Nanobody substitutions against a winged helix-turn-helix protein from Eubacteriales

A tyrosine on a helix near the N-terminus was the only aromatic residue at this site on the target, a winged helix-turn-helix domain-containing protein from Eubacteriales. All the structures and outcomes here are model predictions, and none was tested experimentally.

Target sequence: MLNNNDYIILSSVRDKDNNLGLCKARGMTIDSLVDKSKLSTSTVRRSIKKLLDREFIDYGVRQINKNTFYVTEKGLMELKSVSKIIKIKGDNL

Starting nanobody (VHH): QVQLVESGGGSVQAGGSLRLSCAASGSTFIFFLMGWYRQAPGKQRELVAAIFVPGDTKYADFVKGRFTISRDNAKNTVYLQMNSLKPEDTAVYYCKAVSVTGGSGITAHHYWGQGTQVTVSS

Folding the sequences together gives this model.
């Protein structure tokens, strides 16, 4: 079961240009995800585990002995489904 | 439980400015989306501006360049800075917040404020 924080973290996996990190070279570390999402380290670590288990993210290129995470094709489709749902009531987004 | 409280509405002359605020109470989580909609008499409610985590913004075409949305996550508050106001901007402005959960399907939880009147006289 994914909660609101899990979707915040999934949507926060971004490259340096603020585009979704959709390949191994564009992954983020946990520290960068904490800074980007403004959620606690423990919350981010818990969500990363859930998102990995769902295959919405995967391991990217390591940064100085730190794991990174990027959004998979499954994760992208999940985010597209979120965008569709939040356009209820005539939203032009 | 979750309540959205708008403030900052009122009357202003054309060309003037207003700053709307919306504070969320009864929630300890950061919303996936916060934003502003407006509704003028006889018209459908329409998007004005939205801000997503981690900070992406979107604006309706009619307000591009005049309005700026921002949020303060520590205060669980969203703002709309409205500059160069026109009589066409007269409407009730509604704060919106959205949280998202997943299970067998994705569910969006929508929260609305009661609205604040903005009146722009010529």
């Amino acid at each position: 079961m994914l909660n609101n924080n899990d979707y915040i973290i999934l949507s926060s996996v971004r490259d340096k240009d603020n585009n979704l990190g959709l390949c191994k070279a564009r992954g983020m570390t946990i520290d960068s995800l904490v800074d980007k999402s403004k959620l606690s380290t423990s919350t981010v670590r818990r969500s990363i585990k859930k998102l990995l288990d769902r295959e919405f993210i995967d391991y990217g290129v390591r940064q100085i002995n730190k794991n990174t995470f990027y959004v998979t094709e499954k994760g992208l489709m999940e985010l597209k489904s979120v965008s569709k749902i939040i356009k209820i009531k005539g939203d032009n987004l | 439980q979750v309540q959205l409280v708008e403030s900052g509405g009122g009357s202003v002359q054309a060309g003037g400015s207003l700053r709307l605020s919306c504070a969320a109470s009864g929630s300890t989580f950061i919303f996936f989306l916060m934003g502003w909609y407006r509704q003028a008499p006889g018209k459908q409610r329409e998007l004005v501006a939205a801000i997503f985590v981690p900070g992406d913004t979107k604006y309706a075409d009619f307000v591009k360049g005049r309005f700026t949305i921002s949020r303060d996550n520590a205060k669980n508050t969203v703002y709309l800075q409205m500059n160069s106001l026109k009589p066409e901007d007269t409407a009730v402005y509604y704060c919106k917040a959205v949280s998202v959960t997943g299970g067998s399907g994705i569910t969006a939880h929508h929260y609305w404020g009661q609205g604040t009147q903005v009146t722009v006289s010529s």

Numbering runs sequentially along each chain, not by an antibody scheme. At the start, the nanobody's Phe32 sat against the target's Tyr7, Ile8, Ser11, Val82 and Ile86. CDR2 reached the target's Arg14, while CDR3 hydrogen-bonded to its N-terminal segment and lay along its Glu78 to Ile85 helix. Each variant carried one nanobody substitution and was compared with the working design, meaning the best so far.

1. Lys58Asn improved affinity over the starting design in silico. This CDR2 lysine had rested against Leu93 at the end of the target's tail. Asparagine kept that contact and added a hydrogen bond to the backbone of the target's Asn92, while the nanobody's Pro54 picked up the target's Ser12. A short, neutral amide may have suited the tail's backbone better than a long, charged chain. This became the working design.

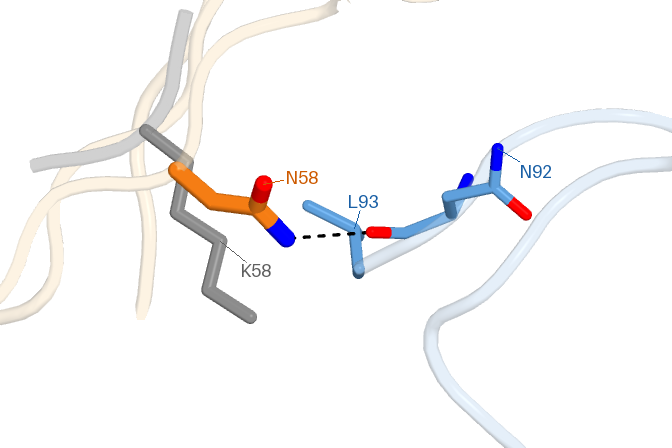
Lys58Asn beside the target's Asn92 and Leu93, with the old side chain gray, the new one orange and target residues blue. Throughout, dashed lines are the polar contacts of just the one model drawn; the discussion ignores those that don't recur across predictions.

2. Phe32Leu, the model suggested, left affinity much lower than before. The CDR1 ring had touched the target's Tyr7, Ile8, Ser11 and Val82, but leucine reached only Ile8. The nanobody's Val53, Pro54 and Val100 also lost contacts. Being hydrophobic was apparently not enough without the shape to span this patch.

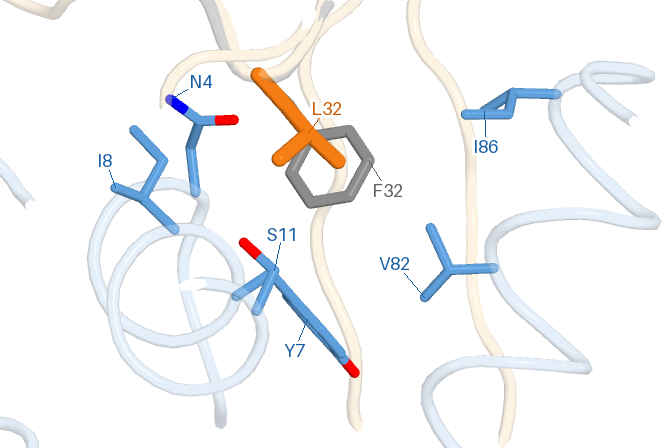
Phe32Leu with the target's Asn4, Tyr7, Ile8, Ser11, Val82 and Ile86.

3. Val53Leu came out far behind the working design in predicted affinity. Valine in CDR2 had nestled against the target's Ile8 and Ser37. The leucine variant could not be placed reliably, so its contacts are unknown, though a longer side chain may have crowded that spot.

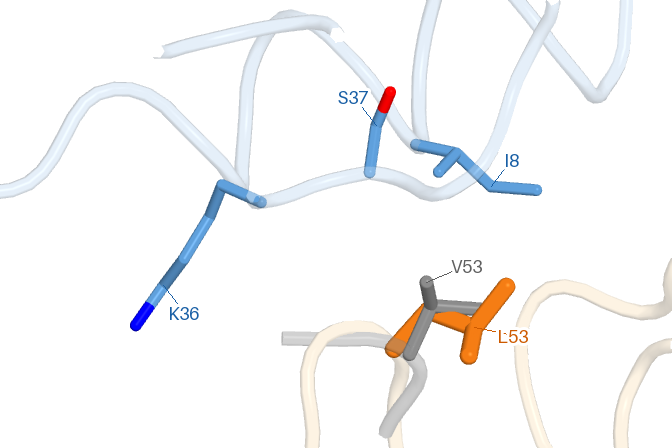
Val53Leu near the target's Ile8, Lys36 and Ser37.

4. With Ala108Ile in place, the nanobody plausibly bound worse, going by the model. Both side chains at this CDR3 position touched the target's Ile85 and Ile86. However, the nanobody's Phe52 lost the target's Ile86, and Pro54 lost its Ser12. Isoleucine may have been bulky enough to disturb the surrounding fit.

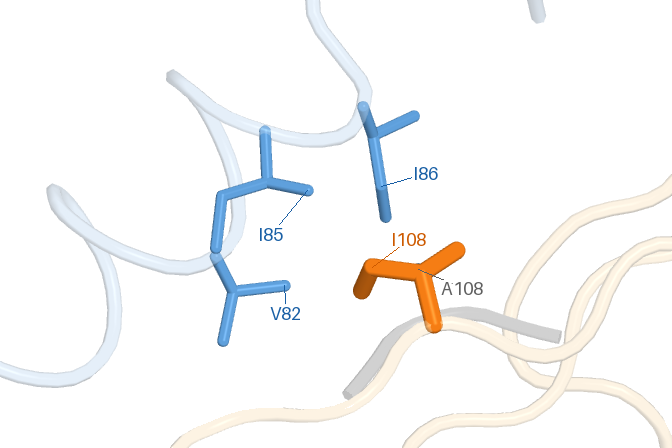
Ala108Ile next to the target's Val82, Ile85 and Ile86.

5. After Phe29Met, computed binding remained comparable. Either side chain only grazed the target's Asn4, so this CDR1 position probably contributed little directly. The nanobody's Val53 and Pro54 lost contact with the target's Ser37 and Ser11, respectively, at no evident cost. The working design kept Phe29.

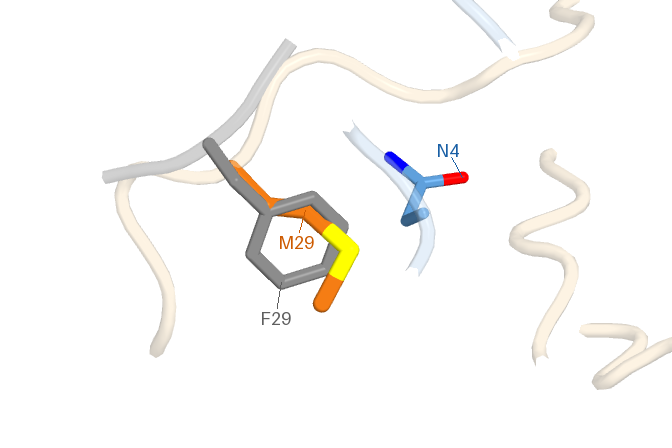
Phe29Met beside the target's Asn4.

6. All told, Asp56Glu was predicted to bind much more weakly. Aspartate in CDR2 had formed a salt bridge with the target's Arg14, which glutamate hardly reached. The charge was the same, so the extra methylene probably carried the carboxylate out of position. New contacts from the nanobody's Phe32 and Pro54 did not compensate.

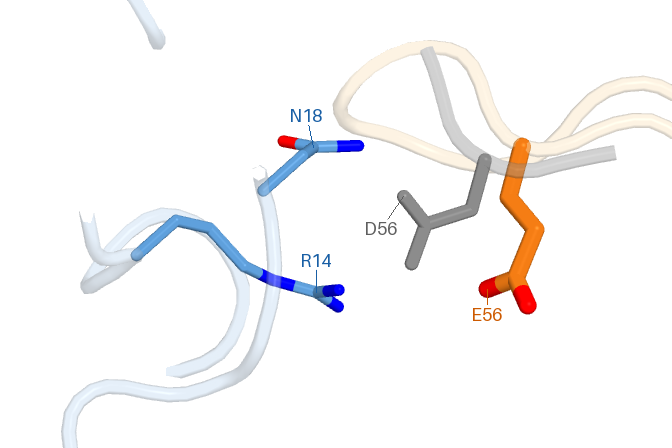
Asp56Glu with the target's Arg14 and Asn18.

7. Ser99Asp caused a steep decline in affinity in silico. The CDR3 serine had sat against the target's Asn4, which also hydrogen-bonded to the backbones of the nanobody's Ile30 and Val100. No dependable binding arrangement emerged for the variant. A larger, charged group may have fitted poorly beside those bonds.

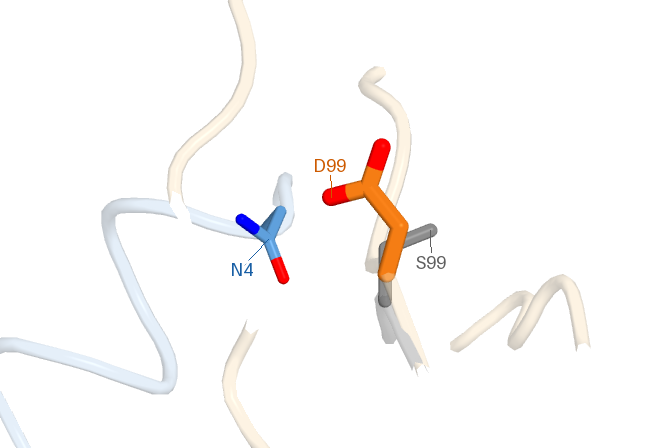
Ser99Asp by the target's Asn4, with the variant laid onto the earlier design's pose.

8. Phe32Trp left modelled affinity far below that of the working design. Tryptophan kept the target's Tyr7, Ser11 and Val82 and reached Leu79 and Ile86, but gave up Ile8. The nanobody's Phe52 also swapped the target's Ile86 for Leu93. Taken with the leucine result, this suggested a space fitted to phenylalanine, where touching more residues did not mean a better fit.

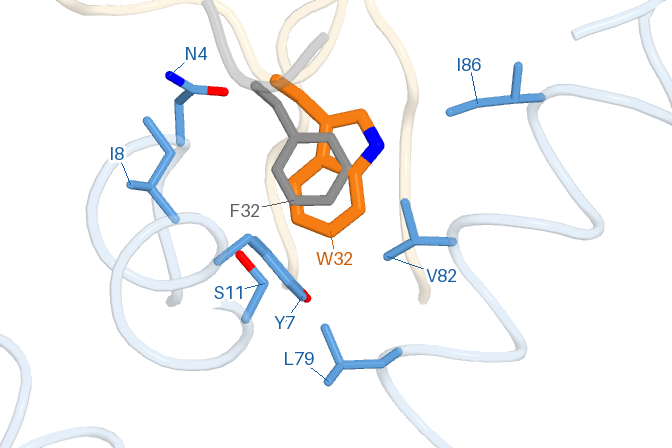
Phe32Trp among the target's Asn4, Tyr7, Ile8, Ser11, Leu79, Val82 and Ile86.

9. Gly102Val fell well behind in computed affinity. This CDR3 glycine had made a backbone-to-backbone hydrogen bond with the target's Leu2, and the model could not settle on a placement for the variant. Glycine allows close approaches and backbone angles that are difficult for valine, and either could have mattered.

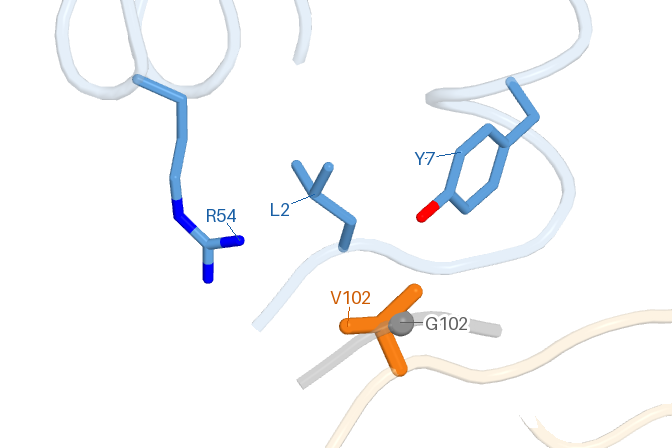
Gly102Val near the target's Leu2, Tyr7 and Arg54.

10. With Leu33Ile, the nanobody was expected to bind much worse. Leucine in CDR1 had only brushed the target's Ile86 and Leu93. Isoleucine made fuller contact with Ile86, but the nanobody's Phe52 lost its own contact there. Branching nearer the backbone may have displaced that neighbor, although the contacts hardly explain so large a drop.

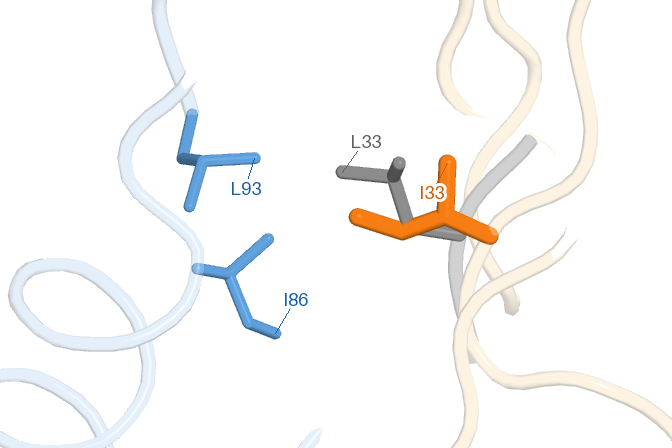
Leu33Ile with the target's Ile86 and Leu93.

11. After Ile106Phe, predicted binding deteriorated sharply. The CDR3 isoleucine had lain along a target helix, touching Glu78, Ser81, Val82 and Ile85. The variant's position on the target was too uncertain to interpret. A rigid, flat ring perhaps could not follow the surface as the branched aliphatic chain had.

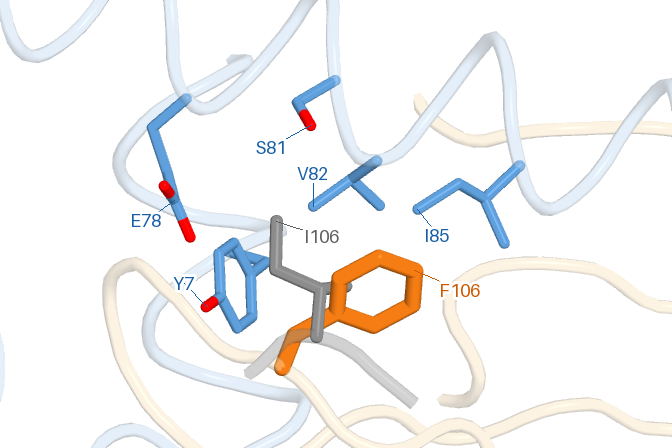
Ile106Phe beside the target's Tyr7, Glu78, Ser81, Val82 and Ile85.

12. Overall, Asn58Asp bound far more weakly in the model. Aspartate lost the hydrogen bond to the target's Asn92 backbone and the contact with Leu93, and only skimmed Ile88 and Lys89. It is about the size of asparagine but charged, with no side-chain hydrogen bond donor. That pointed to the neutral amide as the useful feature.

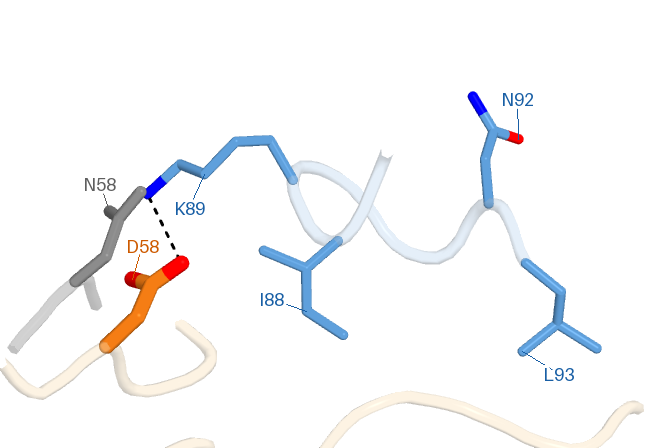
Asn58Asp with the target's Ile88, Lys89, Asn92 and Leu93.

13. Ile106Tyr reduced affinity greatly in silico. Isoleucine's contacts along the target's Glu78 to Ile85 helix gave way to another unresolved complex. A hydroxyl could in principle bond to the target's Glu78 or Ser81, but it offered no rescue, consistent with the ring itself being the problem.

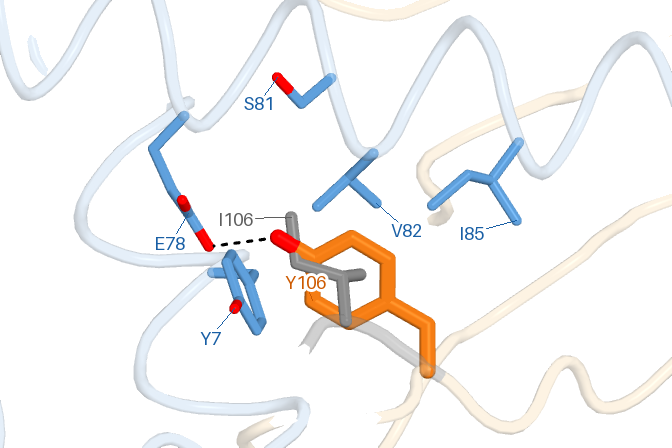
Ile106Tyr near the target's Tyr7, Glu78, Ser81, Val82 and Ile85.

14. Ile106Trp, according to the model, also left affinity much lower. Again there was no trustworthy placement to compare with isoleucine's fit against the target's Val82 and Ile85. All the aromatics tried here had now fared badly, suggesting that extra hydrophobic area could not replace the proper shape.

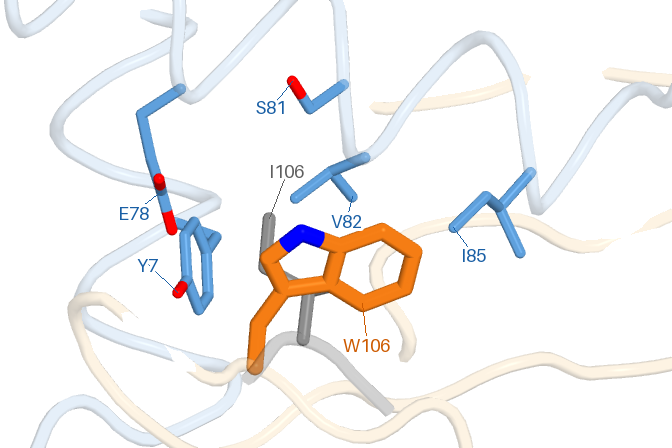
Ile106Trp with the target's Tyr7, Glu78, Ser81, Val82 and Ile85.

15. Ile106Glu came out far behind in predicted affinity, with its binding mode likewise undetermined. Glutamate would have brought a negative charge near the target's Glu78 and removed the nonpolar cover over Val82 and Ile85. The position therefore seemed to need both compactness and hydrophobicity.

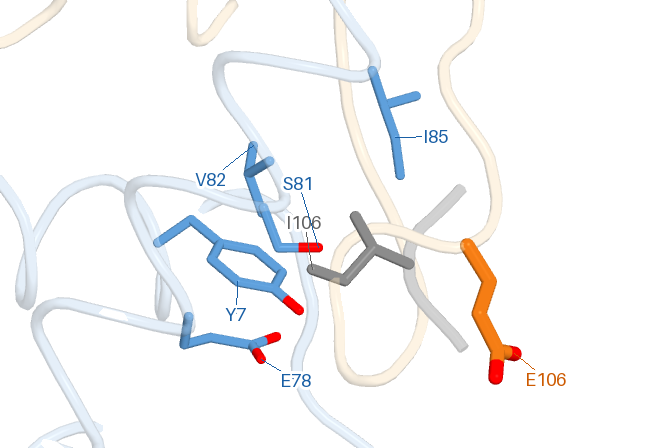
Ile106Glu alongside the target's Tyr7, Glu78, Ser81, Val82 and Ile85.

16. With Ser99Gly, modelled binding was much worse. Glycine made only glancing contact with the target's Asn4, where serine had sat snugly, and it may also have loosened CDR3. The nanobody's Val53 gained a backbone hydrogen bond to the target's Ser11, but the loss stood. Since aspartate had also done badly, a small, neutral side chain seemed preferable.

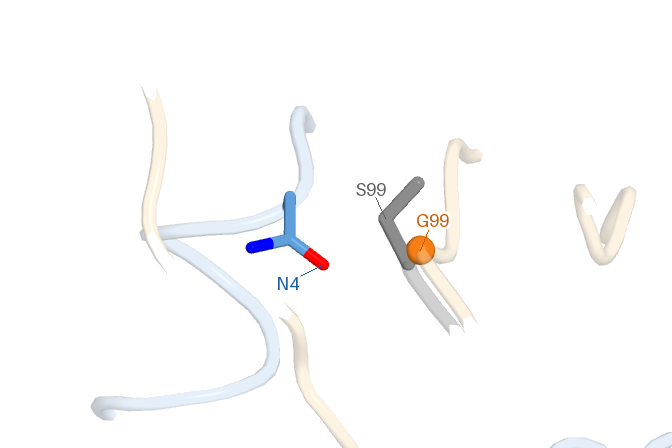
Ser99Gly next to the target's Asn4.

17. After Ala108Val, computed binding improved. Valine touched the target's Ile85 and Ile86, just as alanine had, with no contacts gained or lost elsewhere. It probably filled the space against these hydrophobic residues more fully, whereas isoleucine, one carbon larger, had overshot. This became the working design, with Asn58 retained.

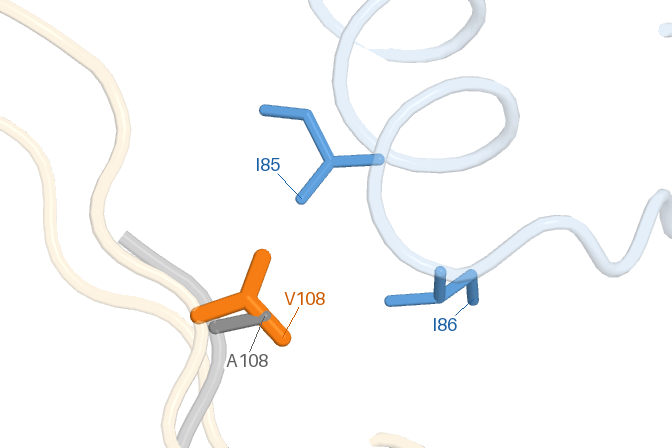
Ala108Val against the target's Ile85 and Ile86.

18. On balance, Phe31Tyr was predicted to bind much more weakly. Both rings at this CDR1 position made only marginal contact with the target's Asn4 and Ile8. Elsewhere, the nanobody's Phe32 and Val53 gained backbone hydrogen bonds, but Ala50 lost the target's Ile88, and Phe52 lost its Ile86 and Gly90. How one hydroxyl would cause this was unclear.

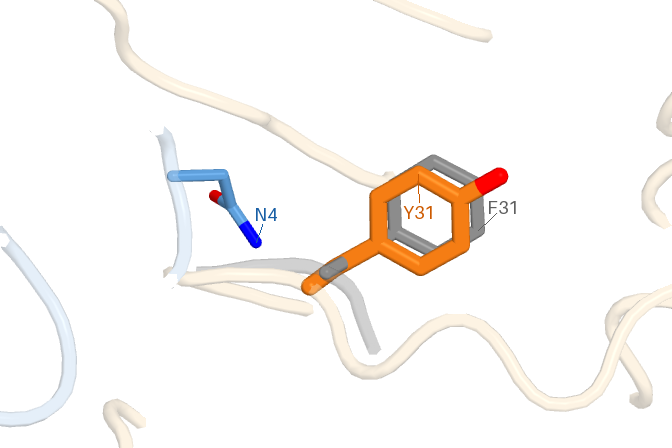
Phe31Tyr near the target's Asn4.

19. Thr57Asn lowered affinity substantially in silico. The CDR2 threonine had lightly touched the target's Lys89 and Asp91, and asparagine kept no consistent target contact. The nanobody's Leu33, Leu47 and Ala50 all lost the target's Ile88, while Tyr37 and Leu47 met residues farther along the tail. Threonine, which favors extended strands, may have helped shape the surface holding Ile88.

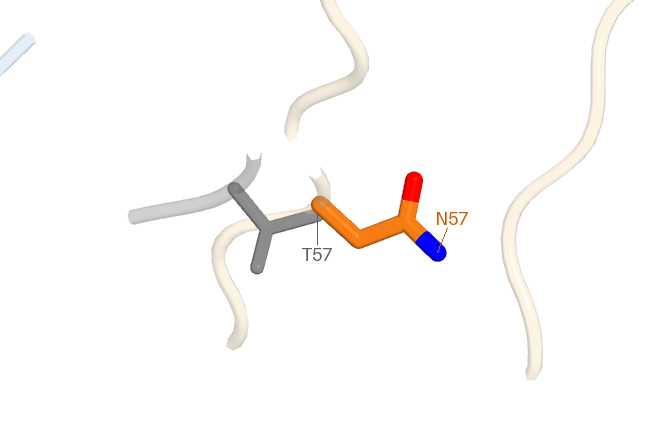
Thr57Asn, with no target residue close enough to be drawn.

The best design overall was Lys58Asn + Ala108Val, which was predicted to bind far better than the start and had a confidently modelled interface.

Final nanobody: QVQLVESGGGSVQAGGSLRLSCAASGSTFIFFLMGWYRQAPGKQRELVAAIFVPGDTNYADFVKGRFTISRDNAKNTVYLQMNSLKPEDTAVYYCKAVSVTGGSGITVHHYWGQGTQVTVSS

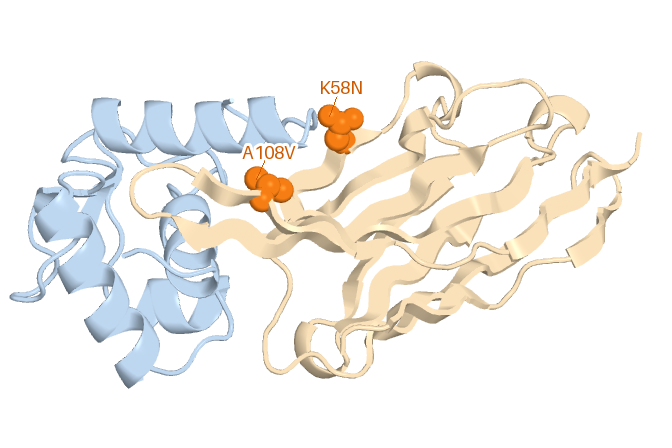
The whole final complex, with the target pale blue, the nanobody pale orange and the side chains that differ from the start as orange spheres.

In that complex, the target's Ile88 lay against the nanobody's Leu33, Leu47, Ala50, Phe52 and Asn58. The hydrogen bond from Asn58 went to the target's Lys89 backbone rather than Asn92. Because the tail's placement varied between models, its exact pairings deserve caution.

For this target, the predictions favored closely sized hydrophobic side chains on the helices: Phe32 against the target's Tyr7, Ile8 and Val82, Val53 against Ile8 and Ser37, Ile106 along Glu78 to Ile85, and Val108 against Ile85 and Ile86. Around them, they favored the short acid Asp56 for the target's Arg14, the neutral amide Asn58 for its tail backbone, Ser99 beside its Asn4, and Gly102 for the backbone bond to its Leu2.

The changes to avoid, by the same predictions, were a smaller or larger side chain at nanobody position 32, extra length at 53 or 56, rings at 106, added negative charge at 58, 99 or 106, glycine at 99, valine at 102, and going beyond valine at 108. The nanobody's Phe31, Leu33 and Thr57 were also best kept, since even conservative substitutions at these lightly contacting positions were costly in the models.